# Side-chain preferences of a minibinder on a fungal glutathione peroxidase

The surface covered by the binder joined an aromatic patch beside a pair of cysteines to a polar stretch of loops and helices. It belonged to a glutathione peroxidase from Agaricomycetes, and the binder, an 88-residue helical protein, met it with its third and fourth helices. Every structure and every effect on binding described here was computed, not measured.

Target sequence: MAAKDLVESAIQENKVTVFSKSFCPYCKAAKSLFATNFPDVKLTVYELDQRDDGGDIQSYLAEKTGQRTVPNIFINQKHIGGNDSVQALHKKGELATLVA

Starting binder sequence: SEEEIDRVVREVVELLKGASKEEKVRIVDRLFERNSGASERILRRLVARILIRAFVQGLLKSEREYQEIMDIFSRALEKKIREIRRRR

Structure prediction before any mutation:
Amino acid sequence: MAAKDLVESAIQENKVTVFSKSFCPYCKAAKSLFATNFPDVKLTVYELDQRDDGGDIQSYLAEKTGQRTVPNIFINQKHIGGNDSVQALHKKGELATLVA
Amino acid sequence: SEEEIDRVVREVVELLKGASKEEKVRIVDRLFERNSGASERILRRLVARILIRAFVQGLLKSEREYQEIMDIFSRALEKKIREIRRRR
Repeated sequence: MAAKDLVESAIQENKVTVFSKSFCPYCKAAKSLFATNFPDVKLTVYELDQRDDGGDIQSYLAEKTGQRTVPNIFINQKHIGGNDSVQALHKKGELATLVA
Repeated sequence: SEEEIDRVVREVVELLKGASKEEKVRIVDRLFERNSGASERILRRLVARILIRAFVQGLLKSEREYQEIMDIFSRALEKKIREIRRRR
């Protein structure tokens, strides 16, 4: 239950939560998109490859959302998806609306 | 050593070229068998460097393929780390 509590608290307490792996180029791309275009928006990042409970967190995320892959991104307690999802929303101008 | 790590990384990336999913699983299992005495830190570093090198060399041409290899290696690494910790 520790992974569930961590994930649920992170999602509830933060506007933008990114579950990530530090070496993953798609995670880097998603984080860069937020840093470049929304520098005033706090990005809460969990680097699962650097945590002992990273595998448990990833498994819980798969159970909760149907997505095991990283990046796994939540905005305003809603599951957004991965890098392709946030890149697409940004191109449409919709990501700006979500993080506002 | 850094030279040994780099050699292992290059060898594994060469084996991954054109590998089936089943072959990828065998490659990672063999990696951990051959490096069974390595610390958790070294094993994490090997996996990260393999995945970075494979990406940089264009071996992994789609996000789906990258996610597959990352998942295979990550799961095997987690299993191996748990085995190391049980012995302690």

In each trial, a script made one or more swaps in the best binder so far, called the incumbent. Swaps always refer to binder positions.

## Helix 4 opposite target R68 and Y26

The first trial made R75D, replacing an arginine that lay against target R68 despite their shared positive charge. The predicted verdict on binding was strongly unfavorable, and the starting design stayed. The variant could not be placed reliably on the target. Although an acid might seem the natural partner for R68, the arginine may have supplied a useful contact surface, or balanced the binder's nearby acids, D71 and E78.

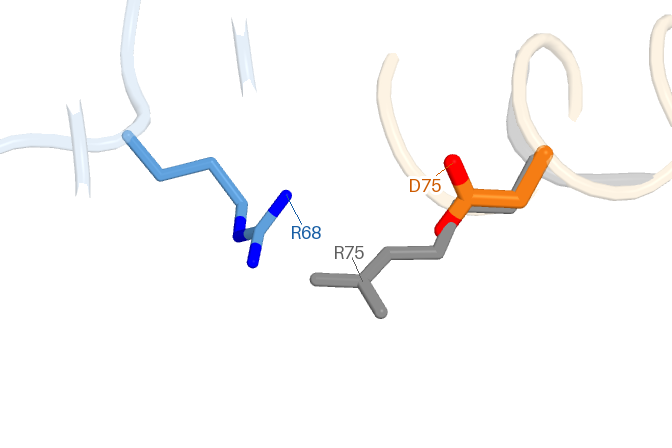
R75D beside target R68, with the old side chain in gray, the new one in orange and target residues in blue. Here and below, any dashes link polar atoms that lie close in one sampled model; the discussion ignores those that don't recur across predictions.

Trial 2 made E63Q, at a glutamate that rested against target Y26 and hydrogen-bonded to it through the binder's backbone. The substitution reduced predicted affinity and was dropped. Glutamine still touched Y26, but the hydrogen bond was gone. Since the two side chains are nearly the same shape, the charge probably helped to seat this end of the helix.

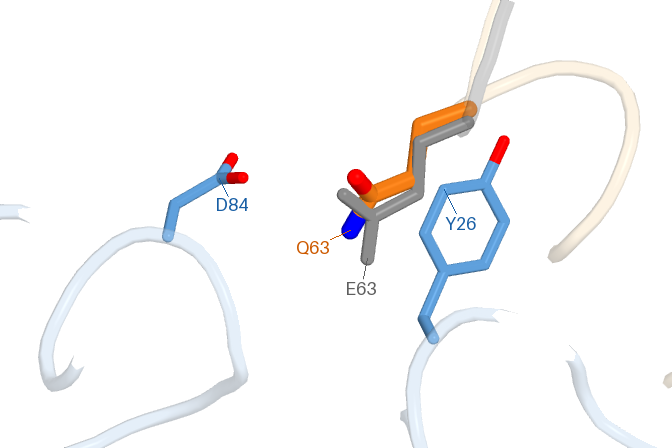
E63Q with target Y26 and D84.

## The target loop from R68 to V70

Trial 3 combined S62T and M70Q. Binder S62, in a loop, only grazed target Y26, whereas M70 lay against target K21, F23, C24 and V70. The predicted consequence was greatly strengthened binding, and the variant became the incumbent.

T62 remained marginal, but Q70 met target T69 and hydrogen-bonded to the backbone of target V70, taking over both roles from binder Q67. The binder shifted, losing the salt bridge from its R44 to target D52, while its E63 gained hydrogen bonds to target N83 and the backbone of D84. An amide can pair with exposed loop backbone as methionine cannot, which made M70Q the likelier cause, although neither swap was tested alone.

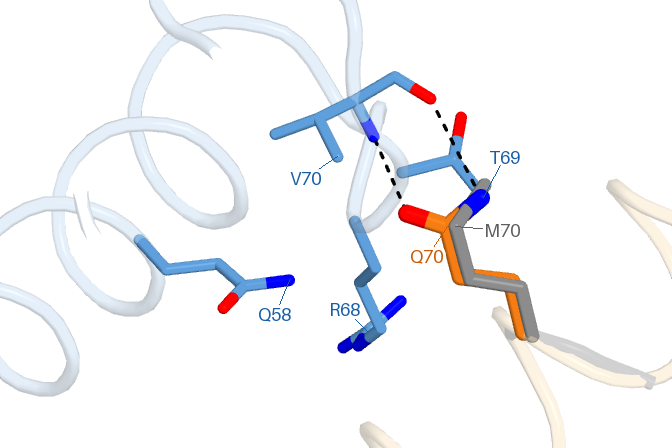
M70Q with target Q58, R68, T69 and V70, the old binder laid onto the new pose.

Trial 4 made S74Q, at a serine that now scarcely reached target Q58 and R68. Against the incumbent, predicted binding was stronger, and the swap was carried forward. Glutamine settled against both residues, presumably because its longer side chain spanned the gap while remaining polar enough for these neighbors.

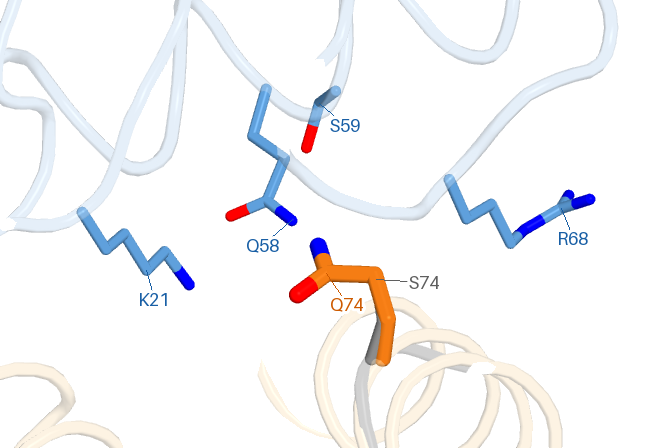
S74Q with target K21, Q58, S59 and R68.

## Around target Y26 and D84

Trial 5 made F55Y in helix 3, where the phenylalanine rested on target P25. The computed verdict was neutral, so F55 stayed. Tyrosine touched target Y26 as well as P25. The ring common to both side chains probably did the useful work against the proline, with the hydroxyl adding little.

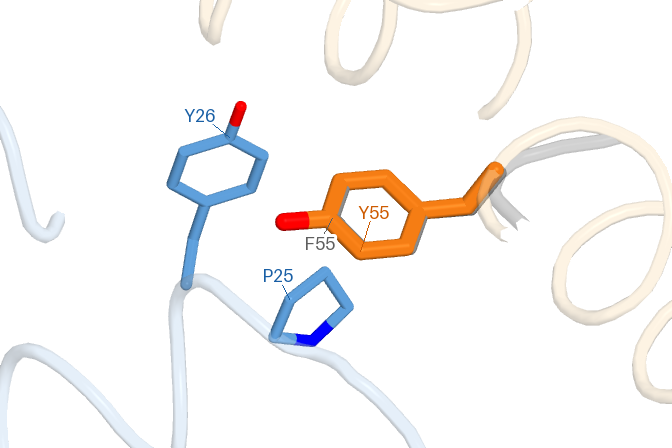
F55Y with target P25 and Y26.

Trial 6 made E63K. By then the glutamate contacted target Y26, N83 and D84, with hydrogen bonds to each, although it sat near the negative charge of D84. The substitution sharply reduced predicted affinity and was discarded. No dependable binding arrangement emerged. Target N83 and D84 begin a helix, where free backbone NH groups tend to welcome a carboxylate. Lysine cannot accept such hydrogen bonds, and this may have outweighed any attraction to D84.

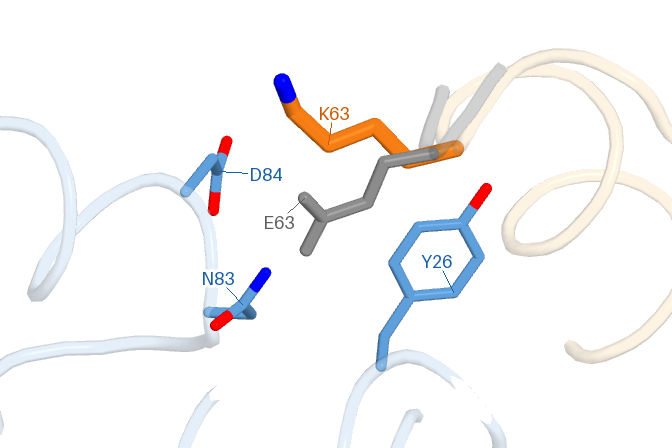
E63K with target Y26, N83 and D84.

Trial 7 made Q67D, at a glutamine left with only glancing contact to target T69 and D84. The modelled consequence was preserved binding, and the incumbent was unchanged. Aspartate lay against T69 without evident benefit, perhaps because binder Q70 had already taken over the hydrogen bond to this loop.

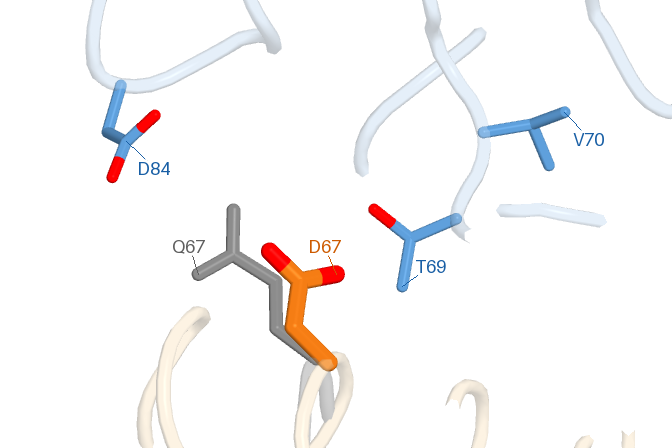
Q67D with target T69, V70 and D84.

## Across the helix 3 and helix 4 face

Trial 8 paired Q70D with R75F. Binder Q70 touched target T69 and bonded to the backbone of target V70, while R75 lay along target R68. Relative to the incumbent, predicted binding was far weaker, and neither swap was kept.

D70 still touched T69 but lost the hydrogen bond, and F75 still met R68. The salt bridge to R68 passed from binder E78 to D71, and binder L51 left target F23. Aspartate is shorter than glutamine and has no amide to donate a hydrogen bond, which offered one explanation, but the paired swaps could not be separated.

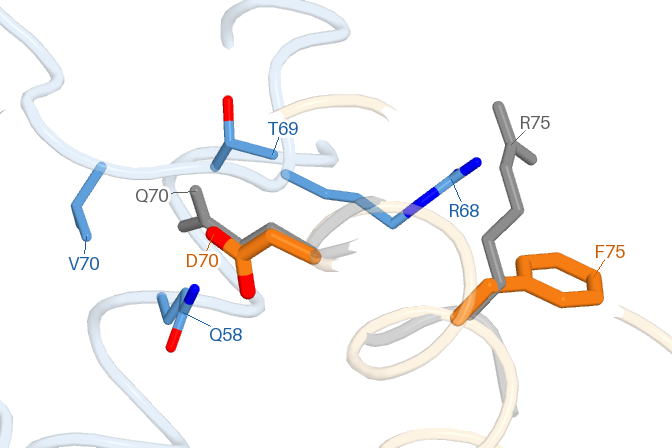
Q70D/R75F with target Q58, R68, T69 and V70.

Trial 9 made A48N/E63I, changing an alanine against target F23 and the glutamate that bridged target Y26, N83 and D84. The predicted verdict was heavily unfavorable, and the incumbent stood. N48 kept the F23 contact and added a hydrogen bond to target K21. I63 retained its backbone bond to Y26 and touched D84, but the bonds to N83 and D84 disappeared. Their loss was the more plausible cause, since an isoleucine side chain cannot hydrogen-bond, though A48N may have contributed.

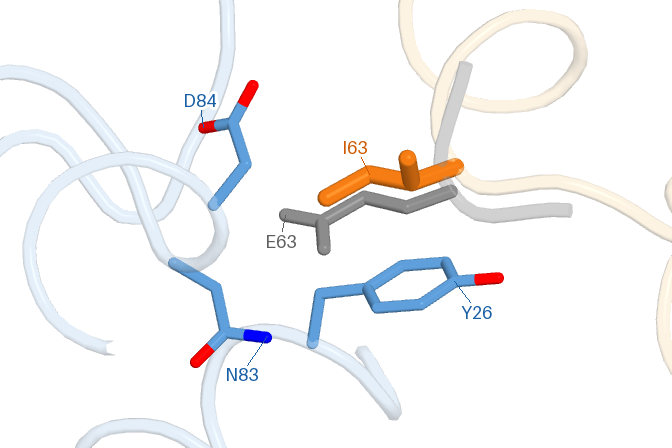
E63I with target Y26, N83 and D84.

Trial 10 made L51M/E63I/Q67K/Q70N. Binder L51 lay on target F23, E63 held its site beside target N83, Q67 brushed target T69 and D84, and Q70 bonded to the backbone of target V70. Together the substitutions greatly reduced predicted affinity and were set aside. The model gave no trustworthy complex. Removing the carboxylate at 63 while shortening the amide at 70 may have undone both polar anchors, but no single swap could be blamed.

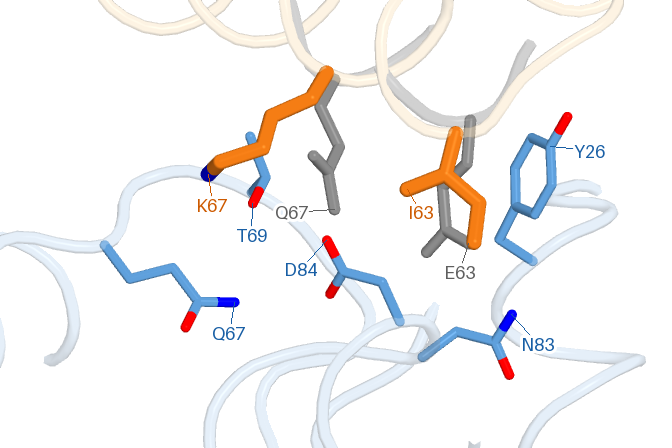
Binder swaps E63I/Q67K with target Y26, Q67, T69, N83 and D84, the variant laid onto the earlier design's pose.

Trial 11 made F55M/E63K/Q70S/R85E. Besides the same E63 and Q70 contacts, this involved the ring against target P25 and a salt bridge from binder R85 to target D56. The computed consequence was severely weakened binding, and nothing was carried forward. The binder's placement was again uncertain. E63K had been very costly alone and could have sufficed, so little was learned about the others, although R85E would be expected to repel D56.

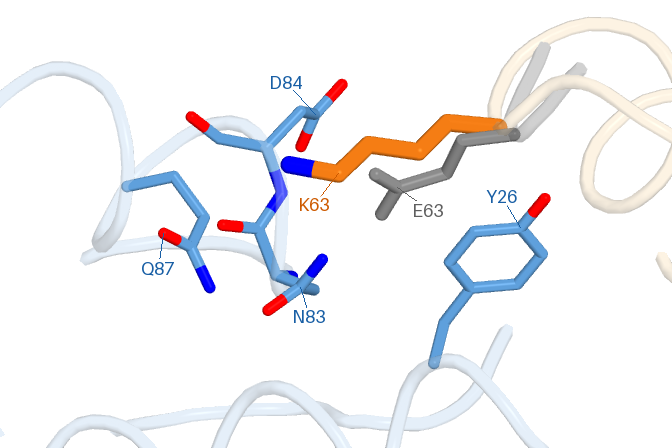
E63K with target Y26, N83, D84 and Q87, the variant laid onto the earlier design's pose.

## Target F23 and the binder's periphery

Trial 12 made A48K alone, at the alanine touching target F23. Compared with the incumbent, predicted binding was about equivalent, and alanine stayed. Lysine also lay against F23, probably using its hydrocarbon stem while its charge remained in solvent.

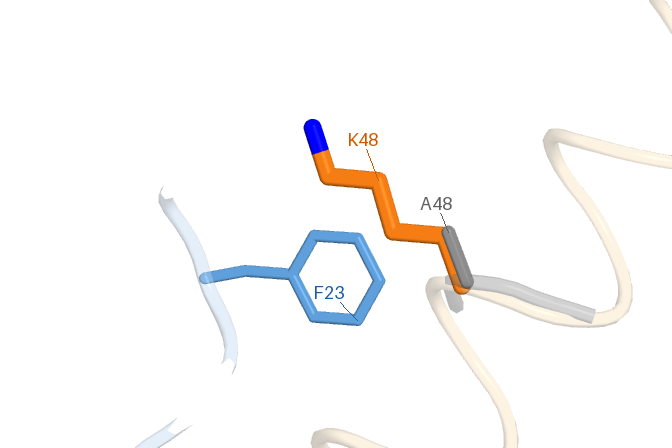
A48K with target F23.

Trial 13 made E14R/V28A/A48K/Q67D. Binder E14 and V28, in helices 1 and 2, had no lasting contact with the target; A48 touched target F23, and Q67 skimmed target T69 and D84. The predicted verdict was favorable, and all four swaps entered the incumbent.

R14 and A28 stayed clear of the target, K48 met F23, and D67 met T69. Elsewhere, binder E63 gained a hydrogen bond to the backbone of target N83, D71 a salt bridge to target R68, and Q74 a hydrogen bond to target Q58. A48K and Q67D had each been neutral alone, so the gain may have come from their combination or indirectly from the distant swaps. The contacts did not settle which.

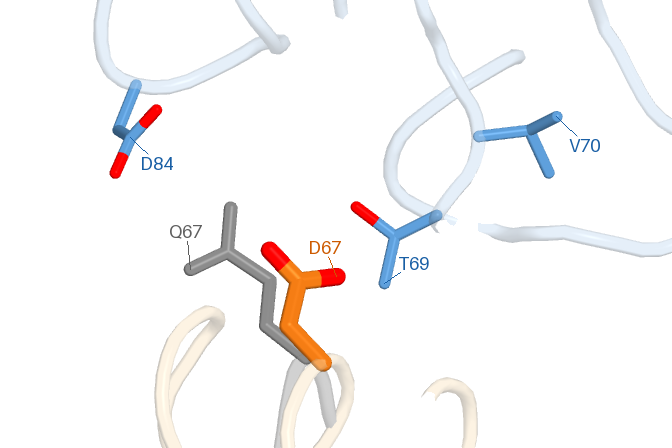
Q67D with target T69, V70 and D84.

## The target's helices at Q58 and N83

Trial 14 made E63L/Q74N. Binder E63 was bonded to target Y26, N83 and D84, while Q74 hydrogen-bonded to target K21 and Q58 and lay against R68. The substitutions markedly reduced predicted affinity and were not retained. No reliable complex was obtained. Leucine could not replace the carboxylate's hydrogen bonds, and asparagine may have been too short for its partners; either change could have been responsible.

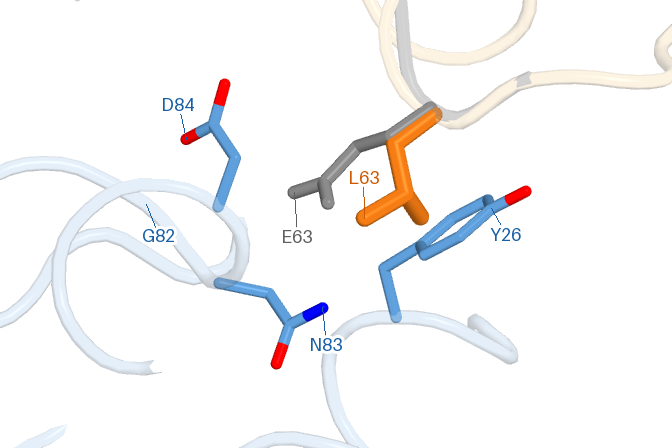
E63L with target Y26, G82, N83 and D84, the variant laid onto the earlier design's pose.

Trial 15 made L60V, in a binder loop without persistent target contact. The predicted consequence was essentially unchanged binding, and L60 stayed. Valine likewise remained off the interface, which probably explained the indifference.

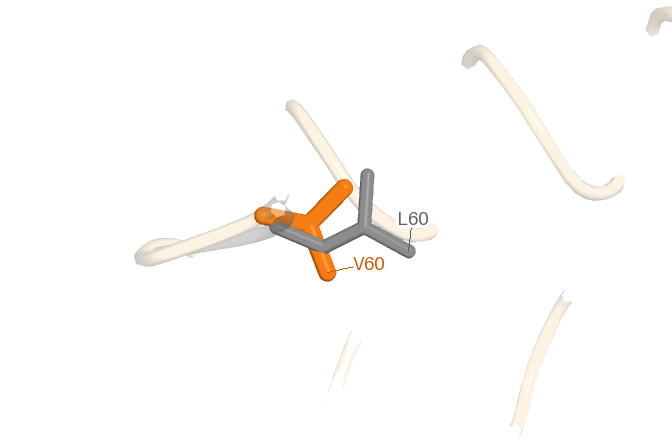
L60V, with no target residue close enough to be drawn.

Trial 16 made E63S/E78L. Binder E63 occupied its site by target Y26, N83 and D84, and E78 hydrogen-bonded to target S59 and formed a salt bridge with target R68. Against the incumbent, predicted binding was weaker, and the pair was dropped.

S63 touched Y26 and kept a hydrogen bond to N83 but lost the backbone bonds, while L78 hardly reached S59 or R68. Binder L51 left target F23, and D67 lost target T69 and lay near the like charge of target D84. The hydroxyl seemed only a partial substitute for a carboxylate, though the lost E78 contacts may have mattered as well.

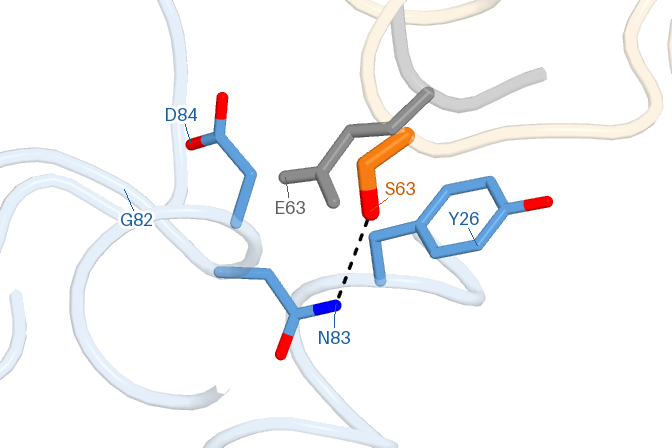
E63S with target Y26, G82, N83 and D84.

## What the target wanted from a binder

The best design was that of trial 13, carrying E14R/V28A/A48K/S62T/Q67D/M70Q/S74Q. Its predicted binding was far better than that of the start, and its interface was modelled with confidence.

Final binder sequence: SEEEIDRVVREVVRLLKGASKEEKVRIADRLFERNSGASERILRRLVKRILIRAFVQGLLKTEREYDEIQDIFQRALEKKIREIRRRR

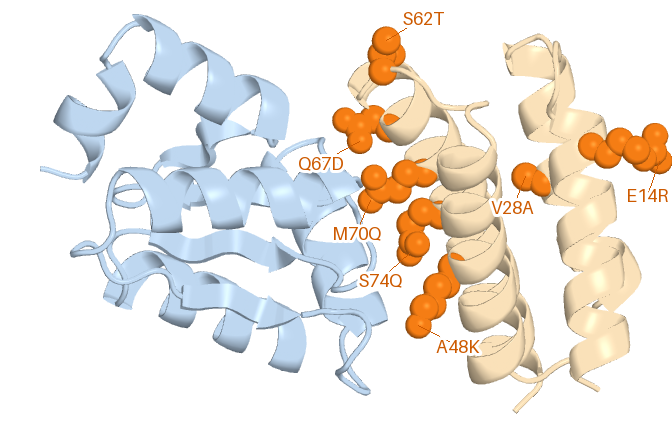
The final complex, with the target in pale blue, the binder in pale orange and side chains that differ from the start as orange spheres.

The predictions favored a nonpolar patch flanked by polar side chains of sufficient reach. Binder L51 and I52 covered target F23, while F55 and Y66 lay over target P25 and Y26. Position 55 accepted either phenylalanine or tyrosine, position 48 alanine or lysine, and position 67 glutamine or aspartate.

Along helix 4, the predictions favored glutamate at 63 for the helix start at target N83 and D84, glutamine at 70 for the backbone of target V70, and glutamine at 74 for target K21, Q58 and R68. Binder D71, R75 and E78 surrounded target R68, and R85 paired with target D56. Every variant that replaced E63 fared worse, as did every one that shortened Q70 or Q74, although the latter always included other swaps. Above all, the predictions argued against choosing a residue by the nearest charge alone: both R75D and E63K offered an apparent ion pair, and both were computed to bind far more weakly.